Mutations in a nanobody designed against an Aquimarina ABM domain-containing protein

Target, the ABM domain-containing protein from Aquimarina (possibly a single domain of it): MNKLILVIMVNLLFNCTTKPDQNNSSMKTTPKVVEVVLFEAYPGYSKEDVKTALASLNDIVKLYHGFVERTTASNGDGKYVDIVYWNDMKSAKAAAEDLTKNQDAAAVFNIIKPESIQMYHFDAFNQFEE

Starting nanobody, numbered sequentially along the chain: QVQLQESGGGLVQAGDSLRLSCTTSGSIPLILIMGWFRQAPGEEREFGASINNTGSTNYADSVKGRFTISRDNAKNTVYLQMNSLKAEDTAVYYCAAGPWWGSTDPDDYSYWGQGTQVTVSS

Here is the predicted structure of the unmutated complex.
């Protein structure tokens, strides 16, 4: 009677409280900033040289506080996208400011048509990985 | 090394016009916005106008319709045409440049000129 009811209630509460992995949810999907930069290179550079130069920025960008991940892509027709994930907007802003002063980055940026640059920042509200 | 140099300030009467210029020197490969801020004595710097690398402009409500920002890329110069000036437009005007589109926050601008005084007498 009373013992049987208590056992059932405890089992239901325990089963409910063992979901989910606390670290998966409690790591909290901290809103991340998605930086999207679209651009074109000057026509005097080969596609391979542009790709190599853009990839070389990894060694600079990875050192900034709040850097998470970078993906650089091409449409094969002279347009490029650089996607960078930051922990917060403050980190993305600080990195952008410092990059205007970085001499090694300047050499890479000289291959880009300045008037072609479109830069957007988004607050991430959903991330899914398999 | 990047430097911004303002010019065109002065003393004018209410209703007058002035044109400010800001010339850049040096290499600025990742400067995507240029703007004008102003600061009256004892006040914080206030956003006035901006123009980005694609030519899009933004204005503070207090100057919209009276001020026009423009640029001449061949001269590396940004202009602020100020029409129908009022006593409250009296301030030091600063040219600024940075990598951050659409910003009205002075902390988002990396480079600053020395400022030019604009005084509008009643």

Every structure and binding outcome described here is a computational prediction, and none has been tested by experiment.

The first design carries T54I, in CDR2 of the binder, and the model suggests that it leaves affinity for the target about where it was. T54 only grazes the target's E115 and I117, and I54 does the same. Both side chains are β-branched, so the mutation mainly trades a hydroxyl for more hydrocarbon, which appears to matter little at such a glancing contact. The starting nanobody remains the current lead.

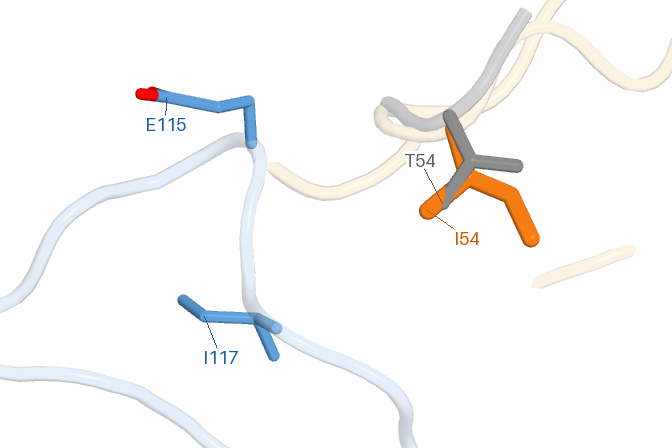
T54I near target residues E115 and I117, with the old side chain in gray, the new one in orange and the target's residues in blue. In every panel, a dashed line is a polar contact in that particular model; the text goes by what most predictions agree on, which may be fewer bonds.

For L32I, in CDR1, the prediction is a setback. In the current lead, L32 rests against the target's I117 and M119, two hydrophobic residues that are natural partners for leucine. With I32, the model cannot place the binder reliably, so there are no new contacts to compare. Isoleucine has the same volume as leucine but branches closer to the backbone, which suggests that shape matters here as well as hydrophobicity. L32 is kept.

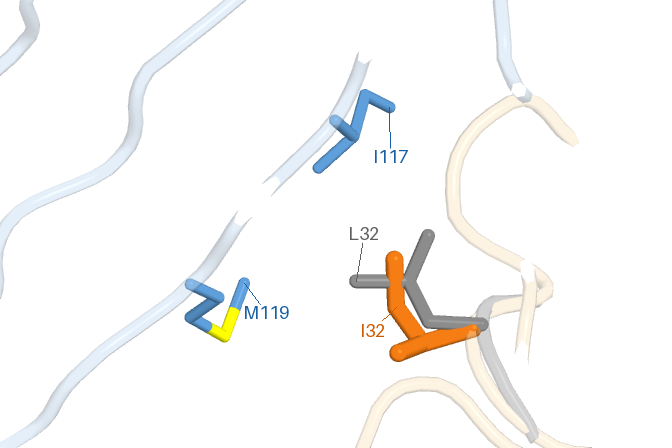
L32I with target residues I117 and M119.

With N53L, in CDR2, affinity for the target is expected to decrease sharply. N53 hydrogen-bonds to the target backbone at P114, in a helix, and I117, in a loop. The L53 variant has no dependable docked position. Leucine is close to asparagine in size but has no amide, so it would probably leave those backbone groups covered and without a polar partner. The mutation is dropped.

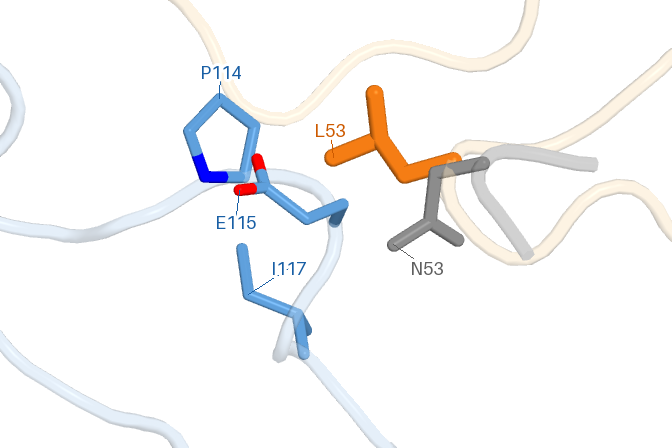
N53L with target residues P114, E115 and I117.

The binder is next modified through W100G, in CDR3, and its predicted affinity falls. The indole of W100 spreads across the target's M89, A92, K93, A96 and H121, reaching from a helix to a strand. Once it is replaced by glycine, the binder's placement becomes uncertain. The likely cause is the loss of a broad packing surface, perhaps compounded by a more flexible loop. The current lead retains its tryptophan.

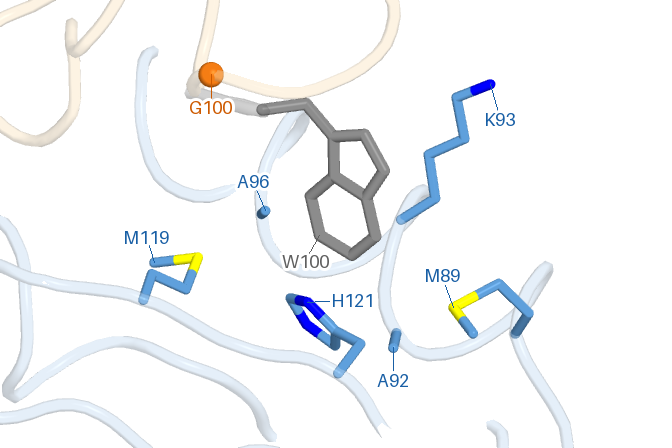
W100G with target residues M89, A92, K93, A96, M119 and H121.

According to the prediction, the D108S variant, also altered in CDR3, binds the target far worse than the current lead. D108 lies against the target's K93 and forms a salt bridge with it. Serine keeps a small polar side chain but gives up the negative charge, and the model finds no convincing arrangement for the complex. The charge pair may therefore help to position CDR3 on the helix in this lead. D108 stays.

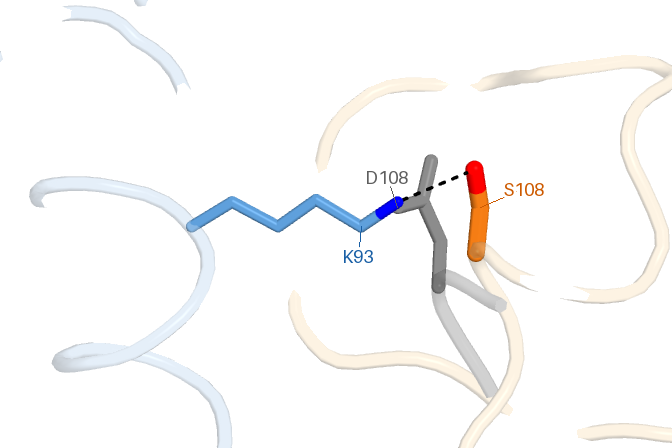
D108S with target residue K93.

The model suggests that L32F, in CDR1, leaves affinity far lower than before. The leucine's contacts with the target's I117 and M119 give way to a complex whose geometry cannot be trusted. Phenylalanine is hydrophobic too, but its ring is larger and rigid. Together with L32I, this points to a site that accommodates the particular outline of leucine. The current lead is unchanged.

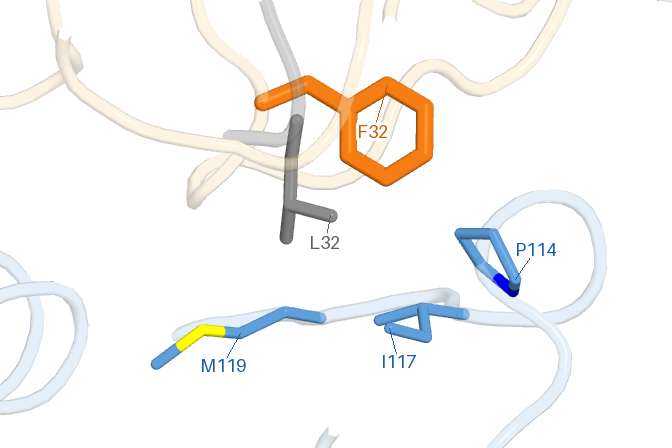
L32F with target residues P114, I117 and M119.

For P99F, in CDR3, the computed result is an improvement. P99 sits against A96 and T100 of the target helix, whereas F99 meets E97 and T100. Elsewhere, the binder's W101 gains a contact with the target's I117, and its S110 forms a hydrogen bond to the target's E97. Replacing proline both enlarges the side chain and frees the backbone, and either change could help CDR3 settle against the target. This design becomes the current lead.

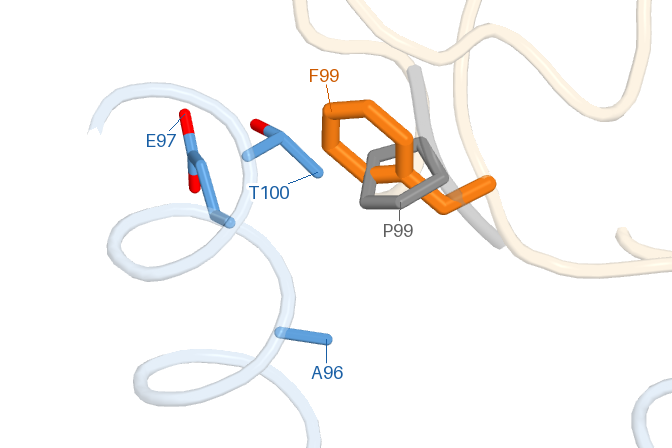
P99F with target residues A96, E97 and T100.

When N53P is introduced into CDR2 of that lead, affinity will probably decrease steeply. Proline cannot reproduce the hydrogen bonds from N53 to the target backbone at P114 and I117, and no reliable binding mode emerges. Its ring may also distort CDR2. Since leucine fares as badly, however, the simplest explanation for both results is the missing amide. N53 is retained.

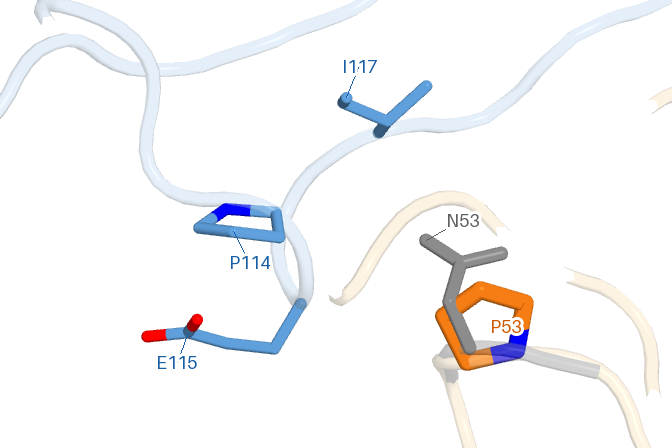
N53P with target residues P114, E115 and I117, shown with the variant laid onto the earlier design's pose.

Two mutations then modify the binder together, M34T in CDR1 and W101F in CDR3, and its modelled affinity falls. Neither methionine nor threonine at position 34 makes a lasting contact with the target. W101 lies across the target's I117, Q118 and Y120, while F101 reaches only Q118. The smaller ring plausibly covers too little of the strand, but M34T could also act indirectly, through the nanobody's own fold, so the loss cannot be assigned to either alone. Neither mutation is carried forward.

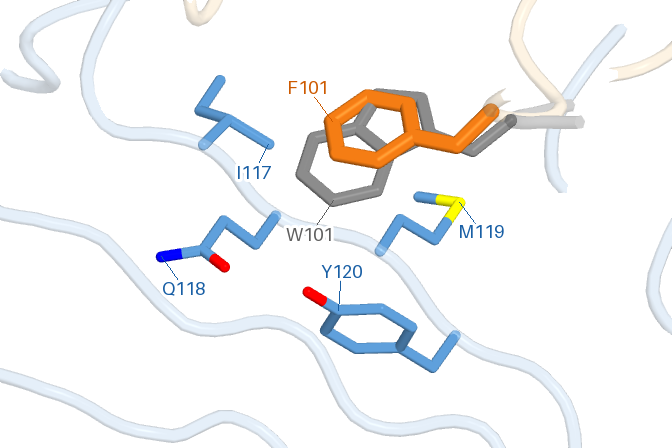
W101F with target residues I117, Q118, M119 and Y120.

According to the prediction, the F99I variant binds far better than the current lead. At this CDR3 position, F99 contacts the target's E97 and T100. I99 keeps both and adds A96 on the helix and M119 on the strand, suggesting that a compact, branched side chain fits between these elements better than a flat ring does.

The neighboring residues adjust as well. The binder's L30 gains contact with the target's T100, and its W100 forms a hydrogen bond to the target's E97. Meanwhile, W100 loses the target's A92 and W101 loses the target's I117, so the predicted gain comes despite some sacrificed contacts. The I99 design is now the current lead.

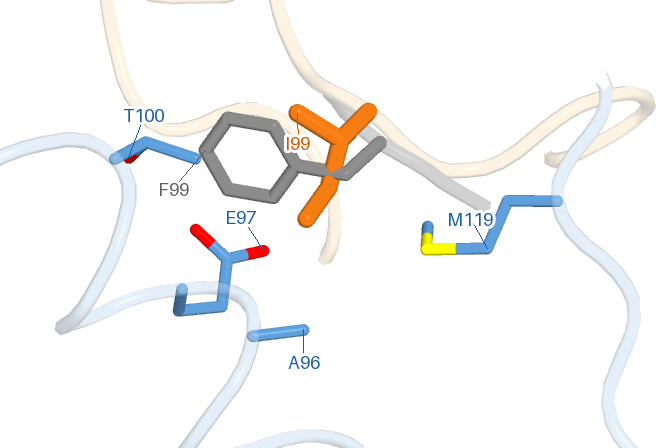
F99I with target residues A96, E97, T100 and M119.

L32F is tried again, now alongside I99, and the model suggests that it leaves affinity much lower than before. L32 touches the target's I117 in this lead. F32 touches M119 instead, and the whole binder shifts on the target. One reading is that the ring cannot fit the space leucine occupies and displaces the nanobody. The poor outcome recurs in a different CDR3 background, which strengthens the case for leucine, and L32 is kept.

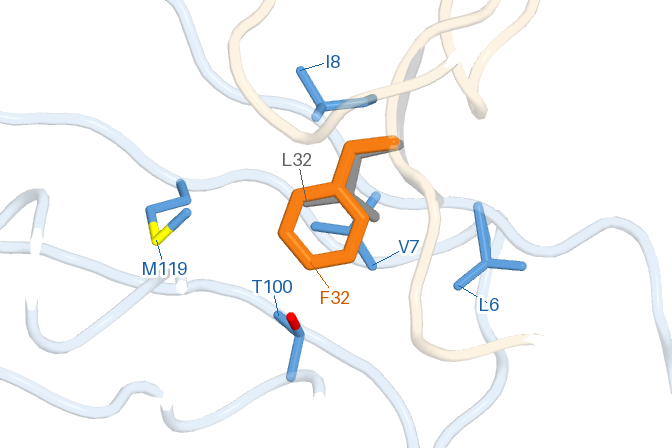
L32F with target residues L6, V7, I8, T100 and M119, shown with the old binder laid onto the new pose.

The predicted verdict on L30P, in CDR1, is a setback. L30 leans on the target's T100, and P30 keeps that contact while also touching F109. The contacts therefore do not explain the result. Proline may constrain CDR1 unfavorably, but that is conjecture. The current lead stays as it is.

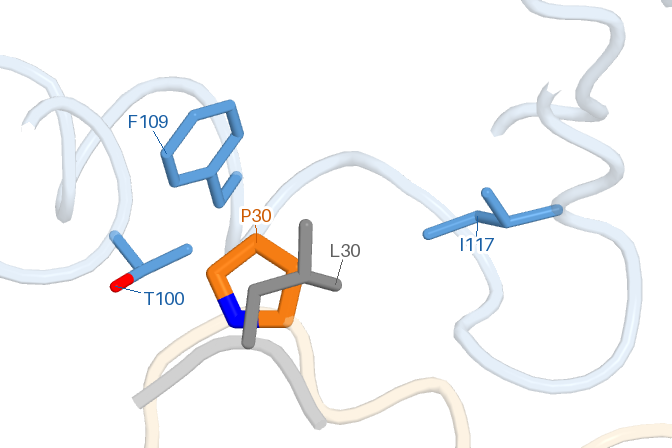
L30P with target residues T100, F109 and I117.

With L30I in CDR1 and T54L in CDR2 made together, affinity for the target is expected to increase. Where L30 meets only the target's T100, I30 also reaches F109 and I117, a hydrophobic patch well suited to an aliphatic side chain. T54 merely brushes the target's E115 and I117, whereas L54 settles against Q118 on the strand. The binder's S110 also gains a hydrogen bond to the target's K101.

Leucine extends farther than either threonine or isoleucine, which may explain why it finds a contact at position 54 that T54I does not. Because the two mutations arrive together, their shares of the improvement are unknown. Both pass into the new lead.

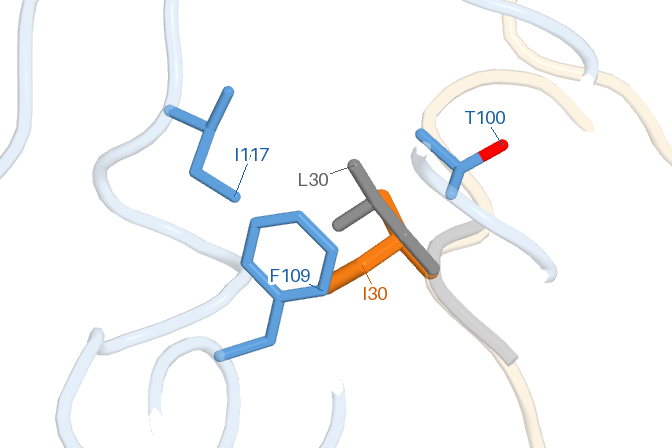
L30I with target residues T100, F109 and I117.

The binder is then modified through I99K, in CDR3, and its predicted affinity falls sharply. I99 nestles among the target's A96, E97, T100 and M119, but the lysine variant cannot be docked with any certainty. Although the nearby E97 might seem to invite a positive charge, proline, phenylalanine and isoleucine are all nonpolar and all fare better here. The site probably requires close packing and would shield a charged group from water at considerable cost. I99 is retained.

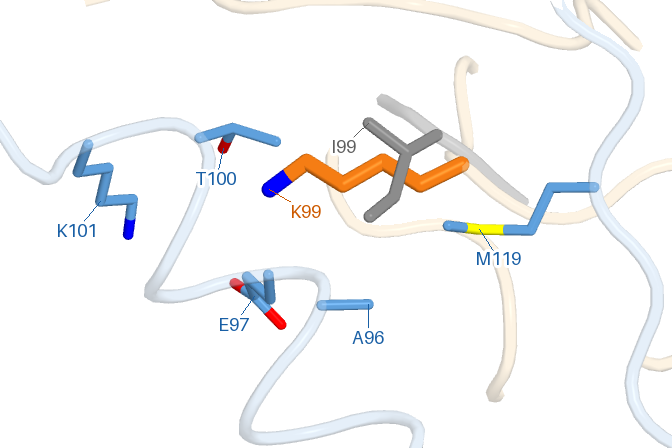
I99K with target residues A96, E97, T100, K101 and M119.

According to the prediction, the L54G variant binds worse than the current lead. L54, in CDR2, lies against the target's Q118, and G54 makes no sustained contact. This supports a contribution from the leucine side chain, although glycine may also loosen the loop. The comparison is with glycine, so it does not establish how much T54L adds over the original threonine. L54 stays.

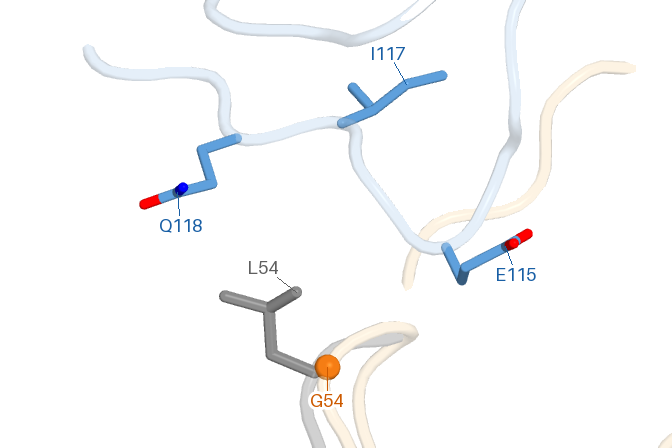
L54G with target residues E115, I117 and Q118.

The model suggests that W101V, in CDR3, leaves affinity lower than before. W101 covers the target's Q118 and Y120, while V101 has no persistent contact, and the hydrogen bond from the binder's S110 to the target's K101 disappears as well. Valine is probably too short to reach the strand. This mutation is made alone, so it shows more directly than the design containing W101F that the large indole is useful. It is not carried forward.

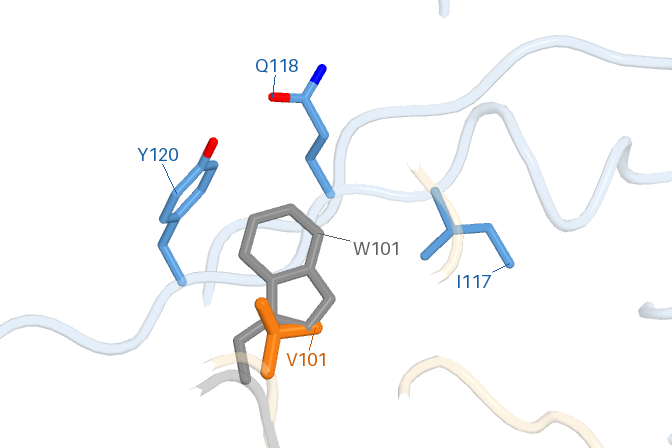
W101V with target residues I117, Q118 and Y120.

The best design overall carries L30I, T54L and P99I, the last reached by way of phenylalanine. It is predicted to bind far better than the starting nanobody, and its interface is modelled with confidence.

Final nanobody: QVQLQESGGGLVQAGDSLRLSCTTSGSIPIILIMGWFRQAPGEEREFGASINNLGSTNYADSVKGRFTISRDNAKNTVYLQMNSLKAEDTAVYYCAAGIWWGSTDPDDYSYWGQGTQVTVSS

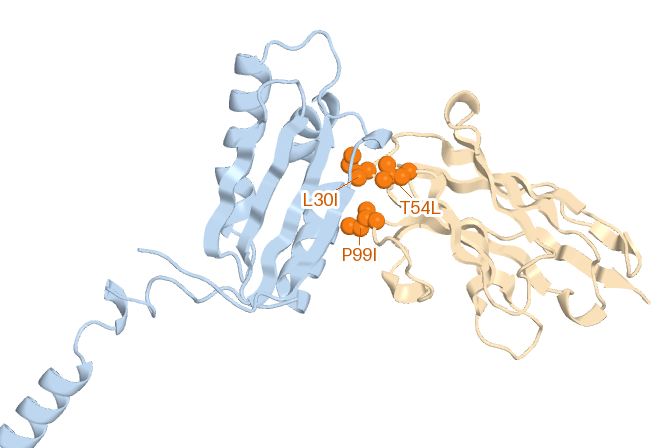
The whole final complex, with the target in pale blue, the binder in pale orange and the side chains that differ from the start as orange spheres.

For this target, the predictions favor aliphatic side chains of the right shape, supported by tryptophans and well-placed polar groups. Binder position 99 does best with isoleucine, which joins the target's A96, E97 and T100 to M119. Position 32 favors leucine against the target's I117 and M119. The best design also sets I30 against the target's T100, F109 and I117, and L54 against its Q118, although these two are supported mainly as a pair. Large aromatic surfaces are preferred at binder positions 100 and 101, with W100 spanning the target's K93, A96, E97, M119 and H121, and W101 covering its Q118 and Y120.

Among polar residues, the predictions favor the binder's N53, whose amide bonds to the target backbone at P114 and I117. The binder's W100 and S110 both hydrogen-bond to the target's E97, and S110 also bonds to its K101, though no design tests a replacement for that serine. The binder's D108 appears worth keeping, given its salt bridge to the target's K93 in the starting design, even though that pair is not among the final contacts. The changes to avoid in the binder are lysine at 99, isoleucine or phenylalanine at 32, proline at 30, glycine at 54, loss of the amide at 53 or the charge at 108, and small side chains in place of either interface tryptophan.